# Residue replacements in a minibinder for PilT

The starting design was an 85-residue minibinder, modelled against the cyanobacterial twitching motility protein PilT. All structures and outcomes here were computed, and none was measured in an experiment.

Target sequence: MNTPLRCVVDTSVCIKYFIADPLTTKVNQLFGHLANPQTEIFVPDLFYIESANVMWKYVRAKMYTAAEVQVDLATLKNFPLRVVSTADLMADAVTIALNHNISAYDACYVALSVQVGAILLTLDAKLVKALNNSHHNICLFNDFEFPPLPLI

Starting binder: GRNYTDMSLDEIRDEVLEAFEEQPDYWGDDPDVDFEELLDELRNADDIEDFFQVLLSYFGFDDIDEAESQGLTLQRLLANIIENR

The predicted pose of the binder on its target:
Amino acid sequence: MNTPLRCVVDTSVCIKYFIADPLTTKVNQLFGHLANPQTEIFVPDLFYIESANVMWKYVRAKMYTAAEVQVDLATLKNFPLRVVSTADLMADAVTIALNHNISAYDACYVALSVQVGAILLTLDAKLVKALNNSHHNICLFNDFEFPPLPLI
Amino acid sequence: GRNYTDMSLDEIRDEVLEAFEEQPDYWGDDPDVDFEELLDELRNADDIEDFFQVLLSYFGFDDIDEAESQGLTLQRLLANIIENR
Repeated sequence: MNTPLRCVVDTSVCIKYFIADPLTTKVNQLFGHLANPQTEIFVPDLFYIESANVMWKYVRAKMYTAAEVQVDLATLKNFPLRVVSTADLMADAVTIALNHNISAYDACYVALSVQVGAILLTLDAKLVKALNNSHHNICLFNDFEFPPLPLI
Repeated sequence: GRNYTDMSLDEIRDEVLEAFEEQPDYWGDDPDVDFEELLDELRNADDIEDFFQVLLSYFGFDDIDEAESQGLTLQRLLANIIENR
């Protein structure tokens, strides 16, 4: 039985769709799953401003232009992601942050993973290590294997 | 592109400082940050990790782990600075 992809993603994964990287092909495969309407890729709403902030840091480093940021933000906005309000995540995020000594920003993604029952995909190896041996469903994106696409 | 991971600190410092000093208005265009302090900190960095942290802080990254999780490696940053002069 082919189960549609369900996951939480963070900015570390998403940025490699826009900024060329050895993992860009795998990130393209991830977002290519959005062509299946049963795919659910969840993000907290803070994901958008975090993504914009990463792109702006690249502009400060002269590796990206302000015009490229605007084009890419428009592209990101059009992805059919499932967005969850940080107001609905913040209490769980604070508890997780305190229990694992991580930021509330990172813990927000972990809280979302718990609330929607989906694996968190990240390229932040320290976050994965901090939650290792916990009940949280988190995977380093490099190690994740996509489910087969459903048959029509 | 060049592989900068094999270069010594002295080689990296020399090339980066040359690139910055050739285009100070371009690299030092942010009025909220002190470009001359950046140059002094780069001259005085004790090792590659300190050198990289100084560059990252100037560009607004908190630390090396943050930058690398967001795809900014030392190799990529050096290529951008050195090859775009």

The binder sat mainly against the target stretch from Val54 to Met63. Binder Tyr26, Trp27 and Asp29 met target Lys62, while Asp30 paired with target Arg60. Binder Phe59, in helix 3, lay against target Arg60 and Ala61, and the loop residue Phe61 against Lys57.

From helix 4, Asp65 and Glu66 formed salt bridges with target Lys126 and Lys57, while Ser69 and Gln70 touched target Asp124 and Val54, respectively. The backbone of binder residues 70 to 72 hydrogen-bonded to target Tyr58. In helix 5, Arg76 and Asn80 flanked target Met63 and bonded to the target backbone at Ala20 and Ala61.

## S69Q and Q70E

With S69Q and Q70E, predicted binding came out stronger than for the starting design. Both sites lay in helix 4. Ser69 had only rested against target Asp124, whereas the longer Gln69 hydrogen-bonded to it and also bonded to target Lys16 through its backbone. Glu70 kept the contacts with target Val54 and Tyr58 and added a salt bridge to Lys57. Either replacement could have helped, and both were carried forward in the current lead.

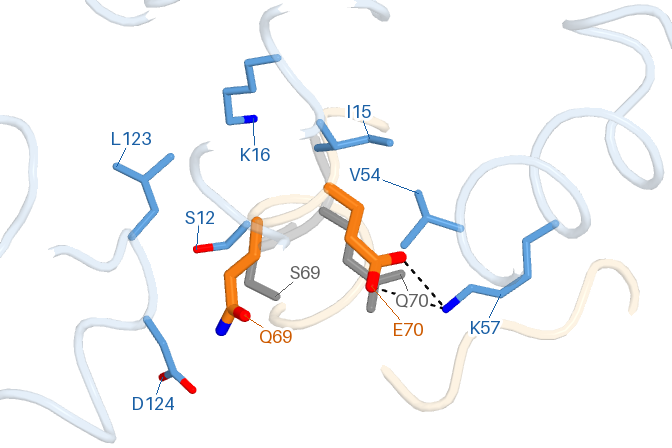
S69Q and Q70E near target Lys16, Val54, Lys57 and Asp124, with old side chains in gray, new ones in orange and target residues in blue. The close-ups each come from a single predicted structure, whose polar contacts are dashed; the description keeps to bonds found in a majority of the models.

## D30E and Y58F

Grafting D30E and Y58F onto the current lead loosened its predicted grip on the target. The loop residue Asp30 by then only grazed target Arg60, and Glu30 formed a salt bridge with target Lys62 instead. In helix 3, binder Phe58 kept the backbone hydrogen bond that the tyrosine had made to target Arg60. These contacts did not explain the decline.

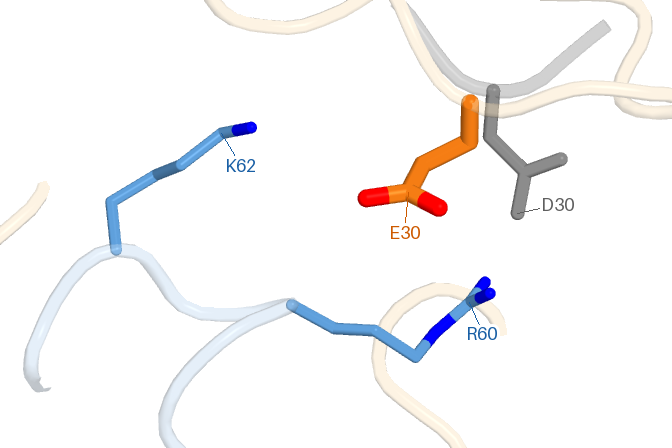
D30E beside target Arg60 and Lys62.

## F61N and L72M

Against the target, the form with F61N and L72M was predicted to perform far worse than the current lead. Both binder residues lay in loops: Phe61 had leaned on target Lys57 and Tyr58, and Leu72 on Met63, with a backbone bond to Tyr58. The variant could not be placed reliably. Trading a ring for a small polar amide may have removed needed nonpolar surface, though the methionine could also have contributed.

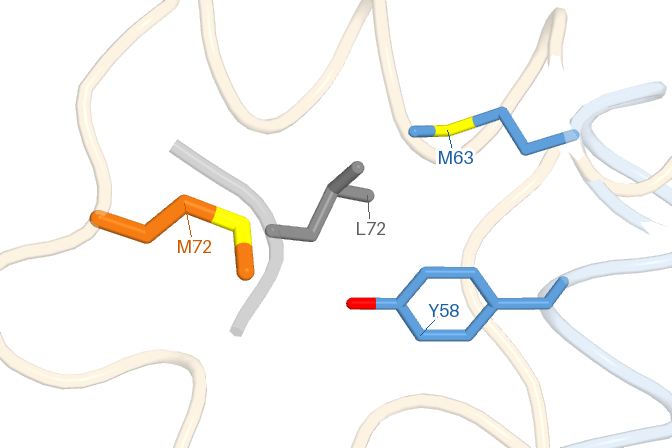
L72M, drawn on the earlier design's pose, with target Tyr58 and Met63.

## W27T and R76V

W27T and R76V likely made the binder far looser than the current lead, according to the prediction. Trp27 had covered target Lys62, and Arg76 had lain along Met63 while bonding to the backbone of Ala20. No dependable binding mode emerged. Both new side chains were much shorter, and valine could not donate arginine's hydrogen bond.

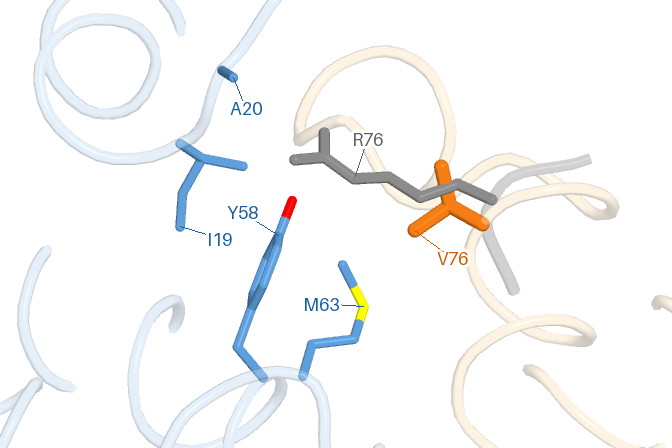
R76V near target Ile19, Ala20, Tyr58 and Met63.

## D30N

With D30N, the modelled association with the target seemed to improve. Where Asp30 had been only marginally in contact with target Arg60, Asn30 hydrogen-bonded to it. A neutral amide of similar size apparently suited this loop position, even beside a positive charge. The replacement joined the current lead.

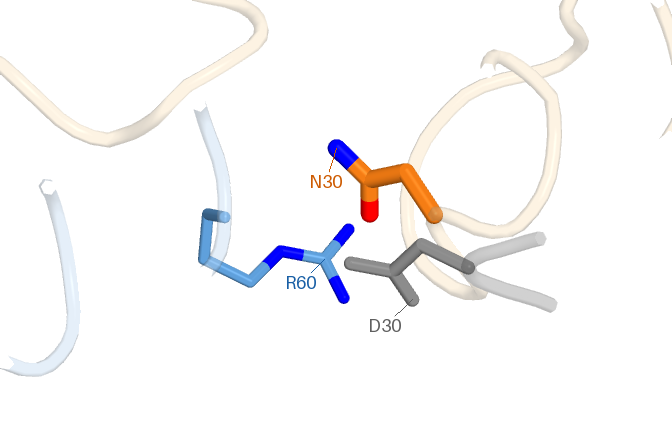
D30N beside target Arg60.

## F59R and E66D

In comparison to the current lead, the binder carrying F59R and E66D showed a large loss of predicted affinity. Phe59 had rested on target Arg60 and Ala61, and Glu66 had paired with Lys57. The variant's position on the target was uncertain. Arg59 might have been repelled by this basic stretch, and the shorter Asp66 might have fallen short of the lysine.

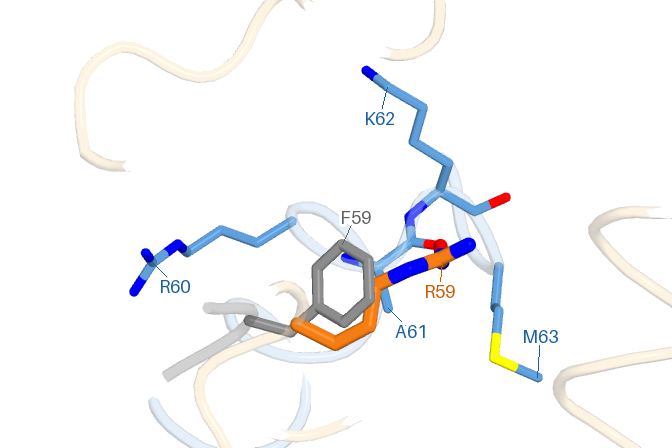
F59R with target Arg60, Ala61, Lys62 and Met63.

## E66I and Q69E

With E66I and Q69E, computed binding came out far weaker than for the current lead. Ile66 gave up the salt bridge to target Lys57 and found no lasting partner. Glu69 still touched target Asp124, but placed a like charge where glutamine had offered a hydrogen bond. Both changes plausibly spoiled the charge matching along helix 4, despite added packing between binder Asp65 and target Lys126.

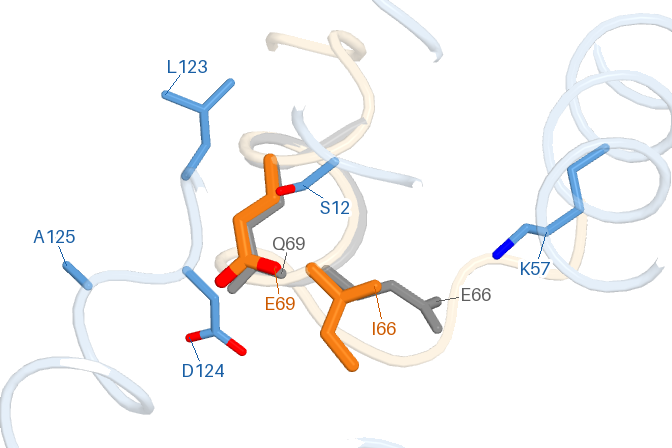
E66I and Q69E near target Lys57 and Asp124.

## W27L and F59L

Grafting W27L and F59L onto the current lead greatly loosened its modelled grip. Leu27 only brushed target Arg60 and Lys62, whereas tryptophan had lain against the lysine. Leu59 retained phenylalanine's partners, target Arg60 and Ala61. Binder Tyr26 gained a bond to the backbone of target Ala61, but Asp29 lost its salt bridge to target Lys62 and Phe61 lost touch with target Tyr58. Flat rings may have supported this region better than leucines did.

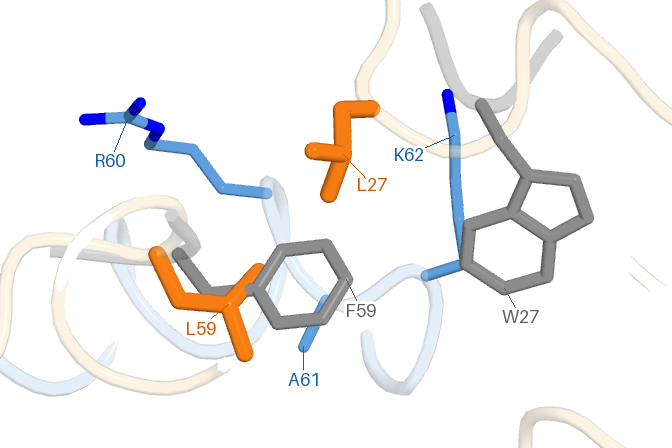
W27L and F59L with target Arg60, Ala61 and Lys62.

## N30F and F61M

The form with N30F and F61M performed worse than the current lead in the prediction. Phe30 lay against target Arg60 without asparagine's hydrogen bond. Met61 kept contact with target Lys57 but not Tyr58, while binder Leu72 gained packing against both. The missing bond or the missing ring at position 61 could have accounted for the decline.

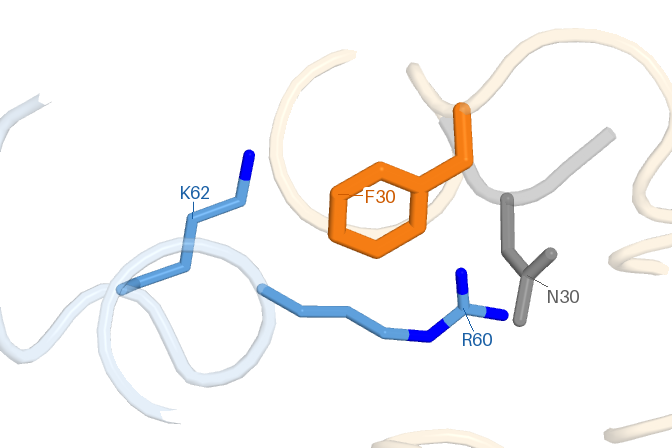
N30F near target Arg60 and Lys62.

## G71W and R76I

G71W and R76I likely made this a far looser binder than the current lead, as modelled. Gly71, in the loop after helix 4, had bonded to target Tyr58 through its backbone, and Arg76 had reached target Ala20 and Met63. The variant had no reliable placement. It combined a bulky ring at a site that had held no side chain with the removal of a long hydrogen-bond donor.

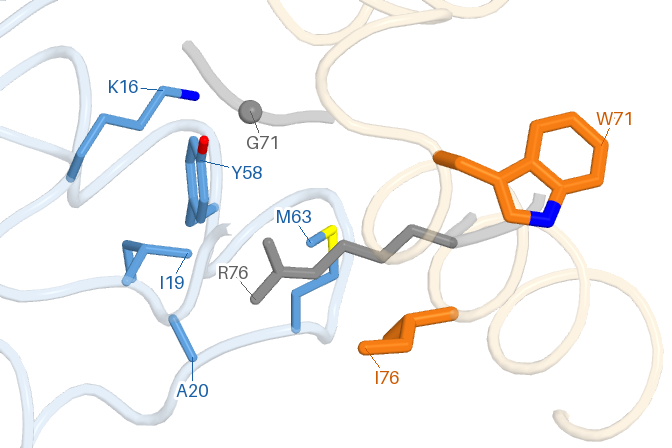
G71W and R76I near target Ile19, Ala20, Tyr58 and Met63.

## F59I and D65N

With F59I and D65N, the predicted association seemed to deteriorate. Ile59 touched target Lys57 and Ala61 and bonded to Arg60 through its backbone, but no longer lay against that arginine as the ring had. Neutral Asn65 kept only faint contact with target Lys126 in place of a salt bridge. Binder Asn30 lost its bond to target Arg60, and Leu72 took over from Phe61 against target Tyr58. Either the lost charge pair or the altered packing may have been responsible.

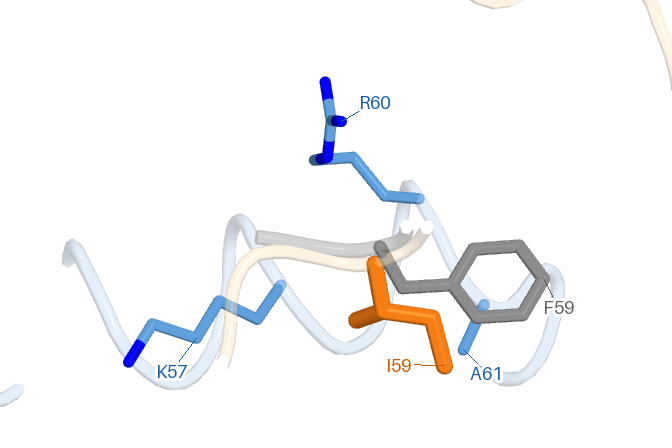
F59I with target Lys57, Arg60 and Ala61.

## N30Y and Q69H

Compared with the current lead, the binder carrying N30Y and Q69H showed a large loss of computed affinity. Tyr30 lay against target Arg60 and bonded to its backbone, replacing asparagine's hydrogen bond. His69 stayed beside target Asp124 but lacked glutamine's bond to it. The rings may have fitted these polar sites less well than amides, although the contacts hardly explained so large a drop.

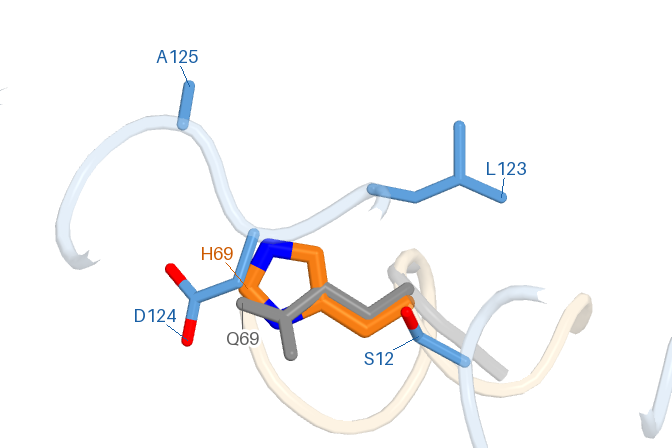
Q69H near target Ser12, Leu123 and Asp124.

## E70G

With E70G, predicted binding came out far weaker than for the current lead, and the complex could not be modelled with confidence. Glycine removed the side chain that had touched target Val54 and paired with Lys57. Its flexibility may also have unsettled the end of helix 4, whose backbone had bonded to target Tyr58.

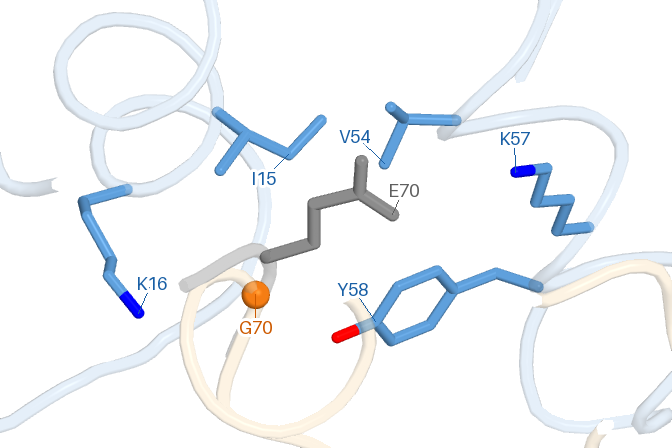
E70G near target Val54, Lys57 and Tyr58.

## W27Y and F61W

Grafting W27Y and F61W onto the current lead improved its predicted grip. Tyr27 preserved the aromatic contact with target Lys62. The larger Trp61 kept target Lys57 and Tyr58 as partners and extended to Ala61. Binder Leu72 gained packing against target Tyr58 and Asn80 gained a bond to the backbone of target Lys62, while Arg76 lost contact with target Met63. Broader coverage by the tryptophan was a plausible cause, but it was not tested alone. Both replacements were carried forward.

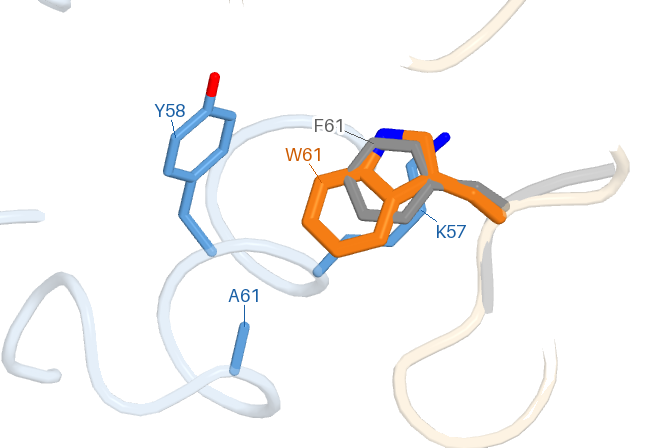
F61W with target Lys57, Tyr58 and Ala61.

## Q23N and Y26W

The form with Q23N and Y26W was predicted to perform on a par with the current lead. Neither glutamine nor asparagine at loop position 23 engaged the target consistently. Trp26 reproduced tyrosine's packing and backbone bond with target Lys62, so the larger ring seemed to add little. Binder Arg76 regained contact with target Met63, but the current lead was retained.

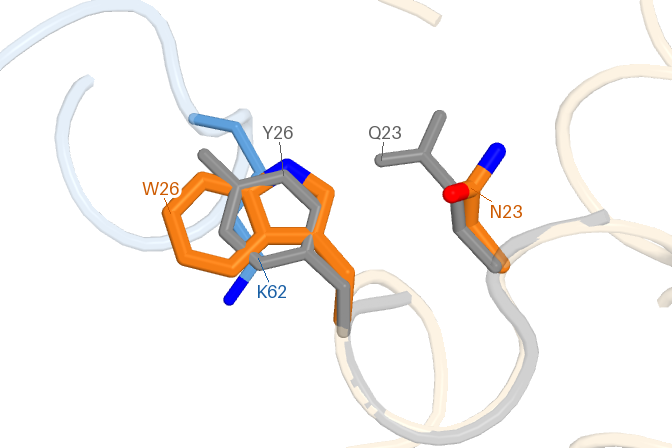
Q23N and Y26W with target Lys62.

## R76F

R76F likely made the binder far looser than the current lead in the computed complex. Phe76 settled against target Met63 but could not reproduce arginine's hydrogen bond to the backbone of Ala20. This single replacement suggested that nonpolar contact was a poor substitute for that polar link from helix 5.

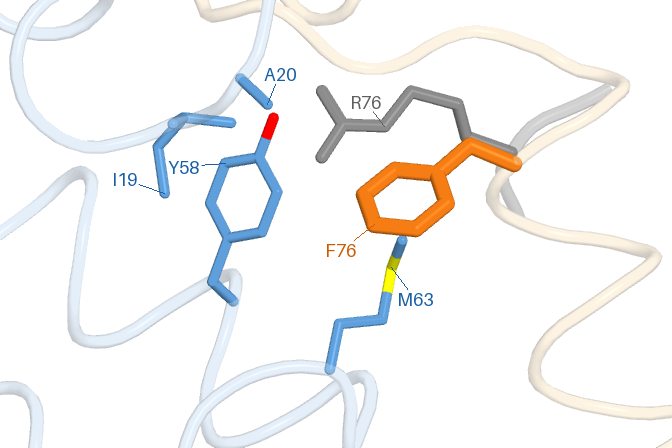
R76F near target Ile19, Ala20, Tyr58 and Met63.

## Y58R and R76I

With Y58R and R76I, the modelled association seemed to deteriorate sharply. Binder Arg58 kept the backbone bond to target Arg60. Ile76 lost the bond to target Ala20 and scarcely reached Met63. The result matched the other nonpolar replacements of Arg76, though extra positive charge near target Arg60 could also have mattered.

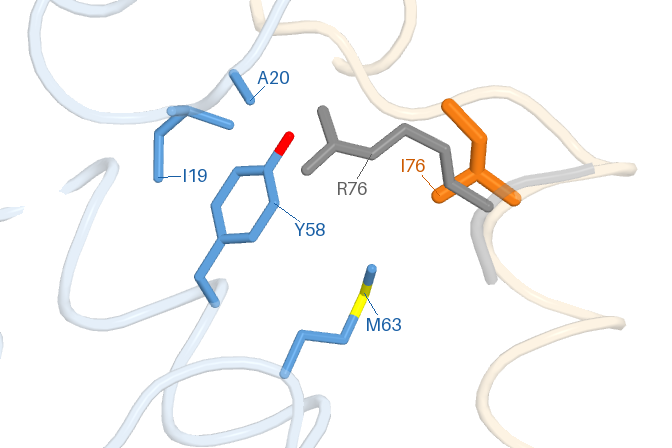
R76I near target Ile19, Ala20, Tyr58 and Met63.

## G71W

Relative to the current lead, the binder carrying G71W showed a large loss of predicted affinity. Trp71 kept the backbone bond to target Tyr58, spread across the target loop from Ile19 to Pro22 and hydrogen-bonded to Asp21. These added contacts did not explain the outcome. The binder loop may have needed a backbone shape that glycine adopts more easily.

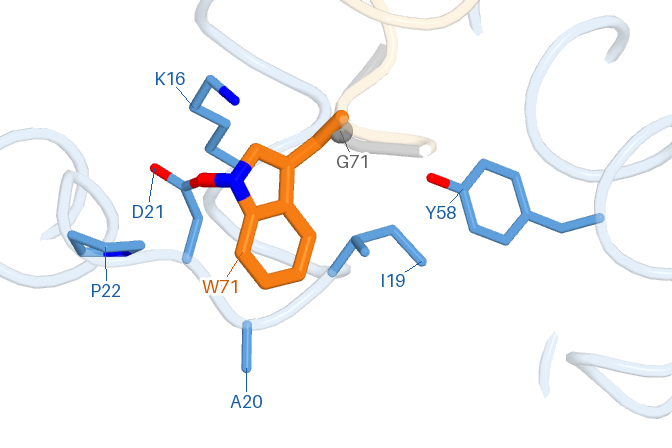
G71W with target Ile19, Ala20, Asp21, Pro22 and Tyr58.

## The final design and what the target favored

The best design carried W27Y, D30N, F61W, S69Q and Q70E. It was predicted to bind far better than the starting design, with a confidently modelled interface.

Final binder: GRNYTDMSLDEIRDEVLEAFEEQPDYYGDNPDVDFEELLDELRNADDIEDFFQVLLSYFGWDDIDEAEQEGLTLQRLLANIIENR

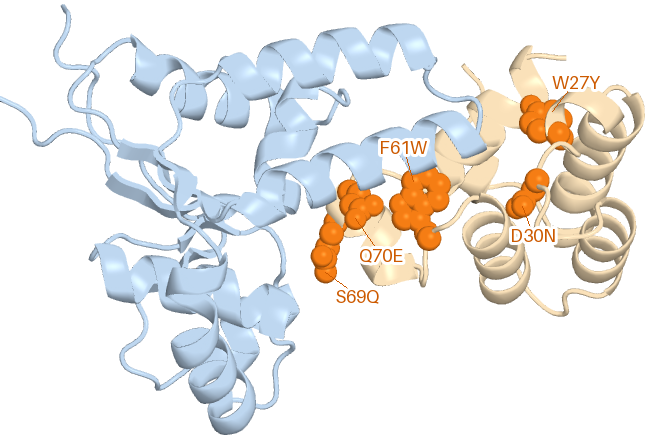
The final complex, with the target in pale blue, the binder in pale orange and side chains that differ from the start as orange spheres.

The predictions favored aromatic side chains over the target stretch from Lys57 to Lys62: tyrosine or tryptophan at binder positions 26 and 27, phenylalanine at 59 and tryptophan at 61. Acidic binder residues matched the target's lysines, with Asp29 facing Lys62, Asp65 facing Lys126, and Glu66 and Glu70 facing Lys57. Neutral amides were preferred at binder positions 30 and 69, although their hydrogen bonds were not evident in the final model. Much of this evidence came from paired replacements.

Single replacements gave the clearest support for keeping Glu70, Gly71 and Arg76. Together with Leu72, the first two presented their backbone to target Tyr58, while Arg76 and Asn80 bonded to the target's backbone. The predictions argued against shrinking the aromatic residues, placing an acid beside target Asp124, stripping the side chain from position 70, adding bulk at 71 or making 76 nonpolar, even when the new side chain made additional contacts.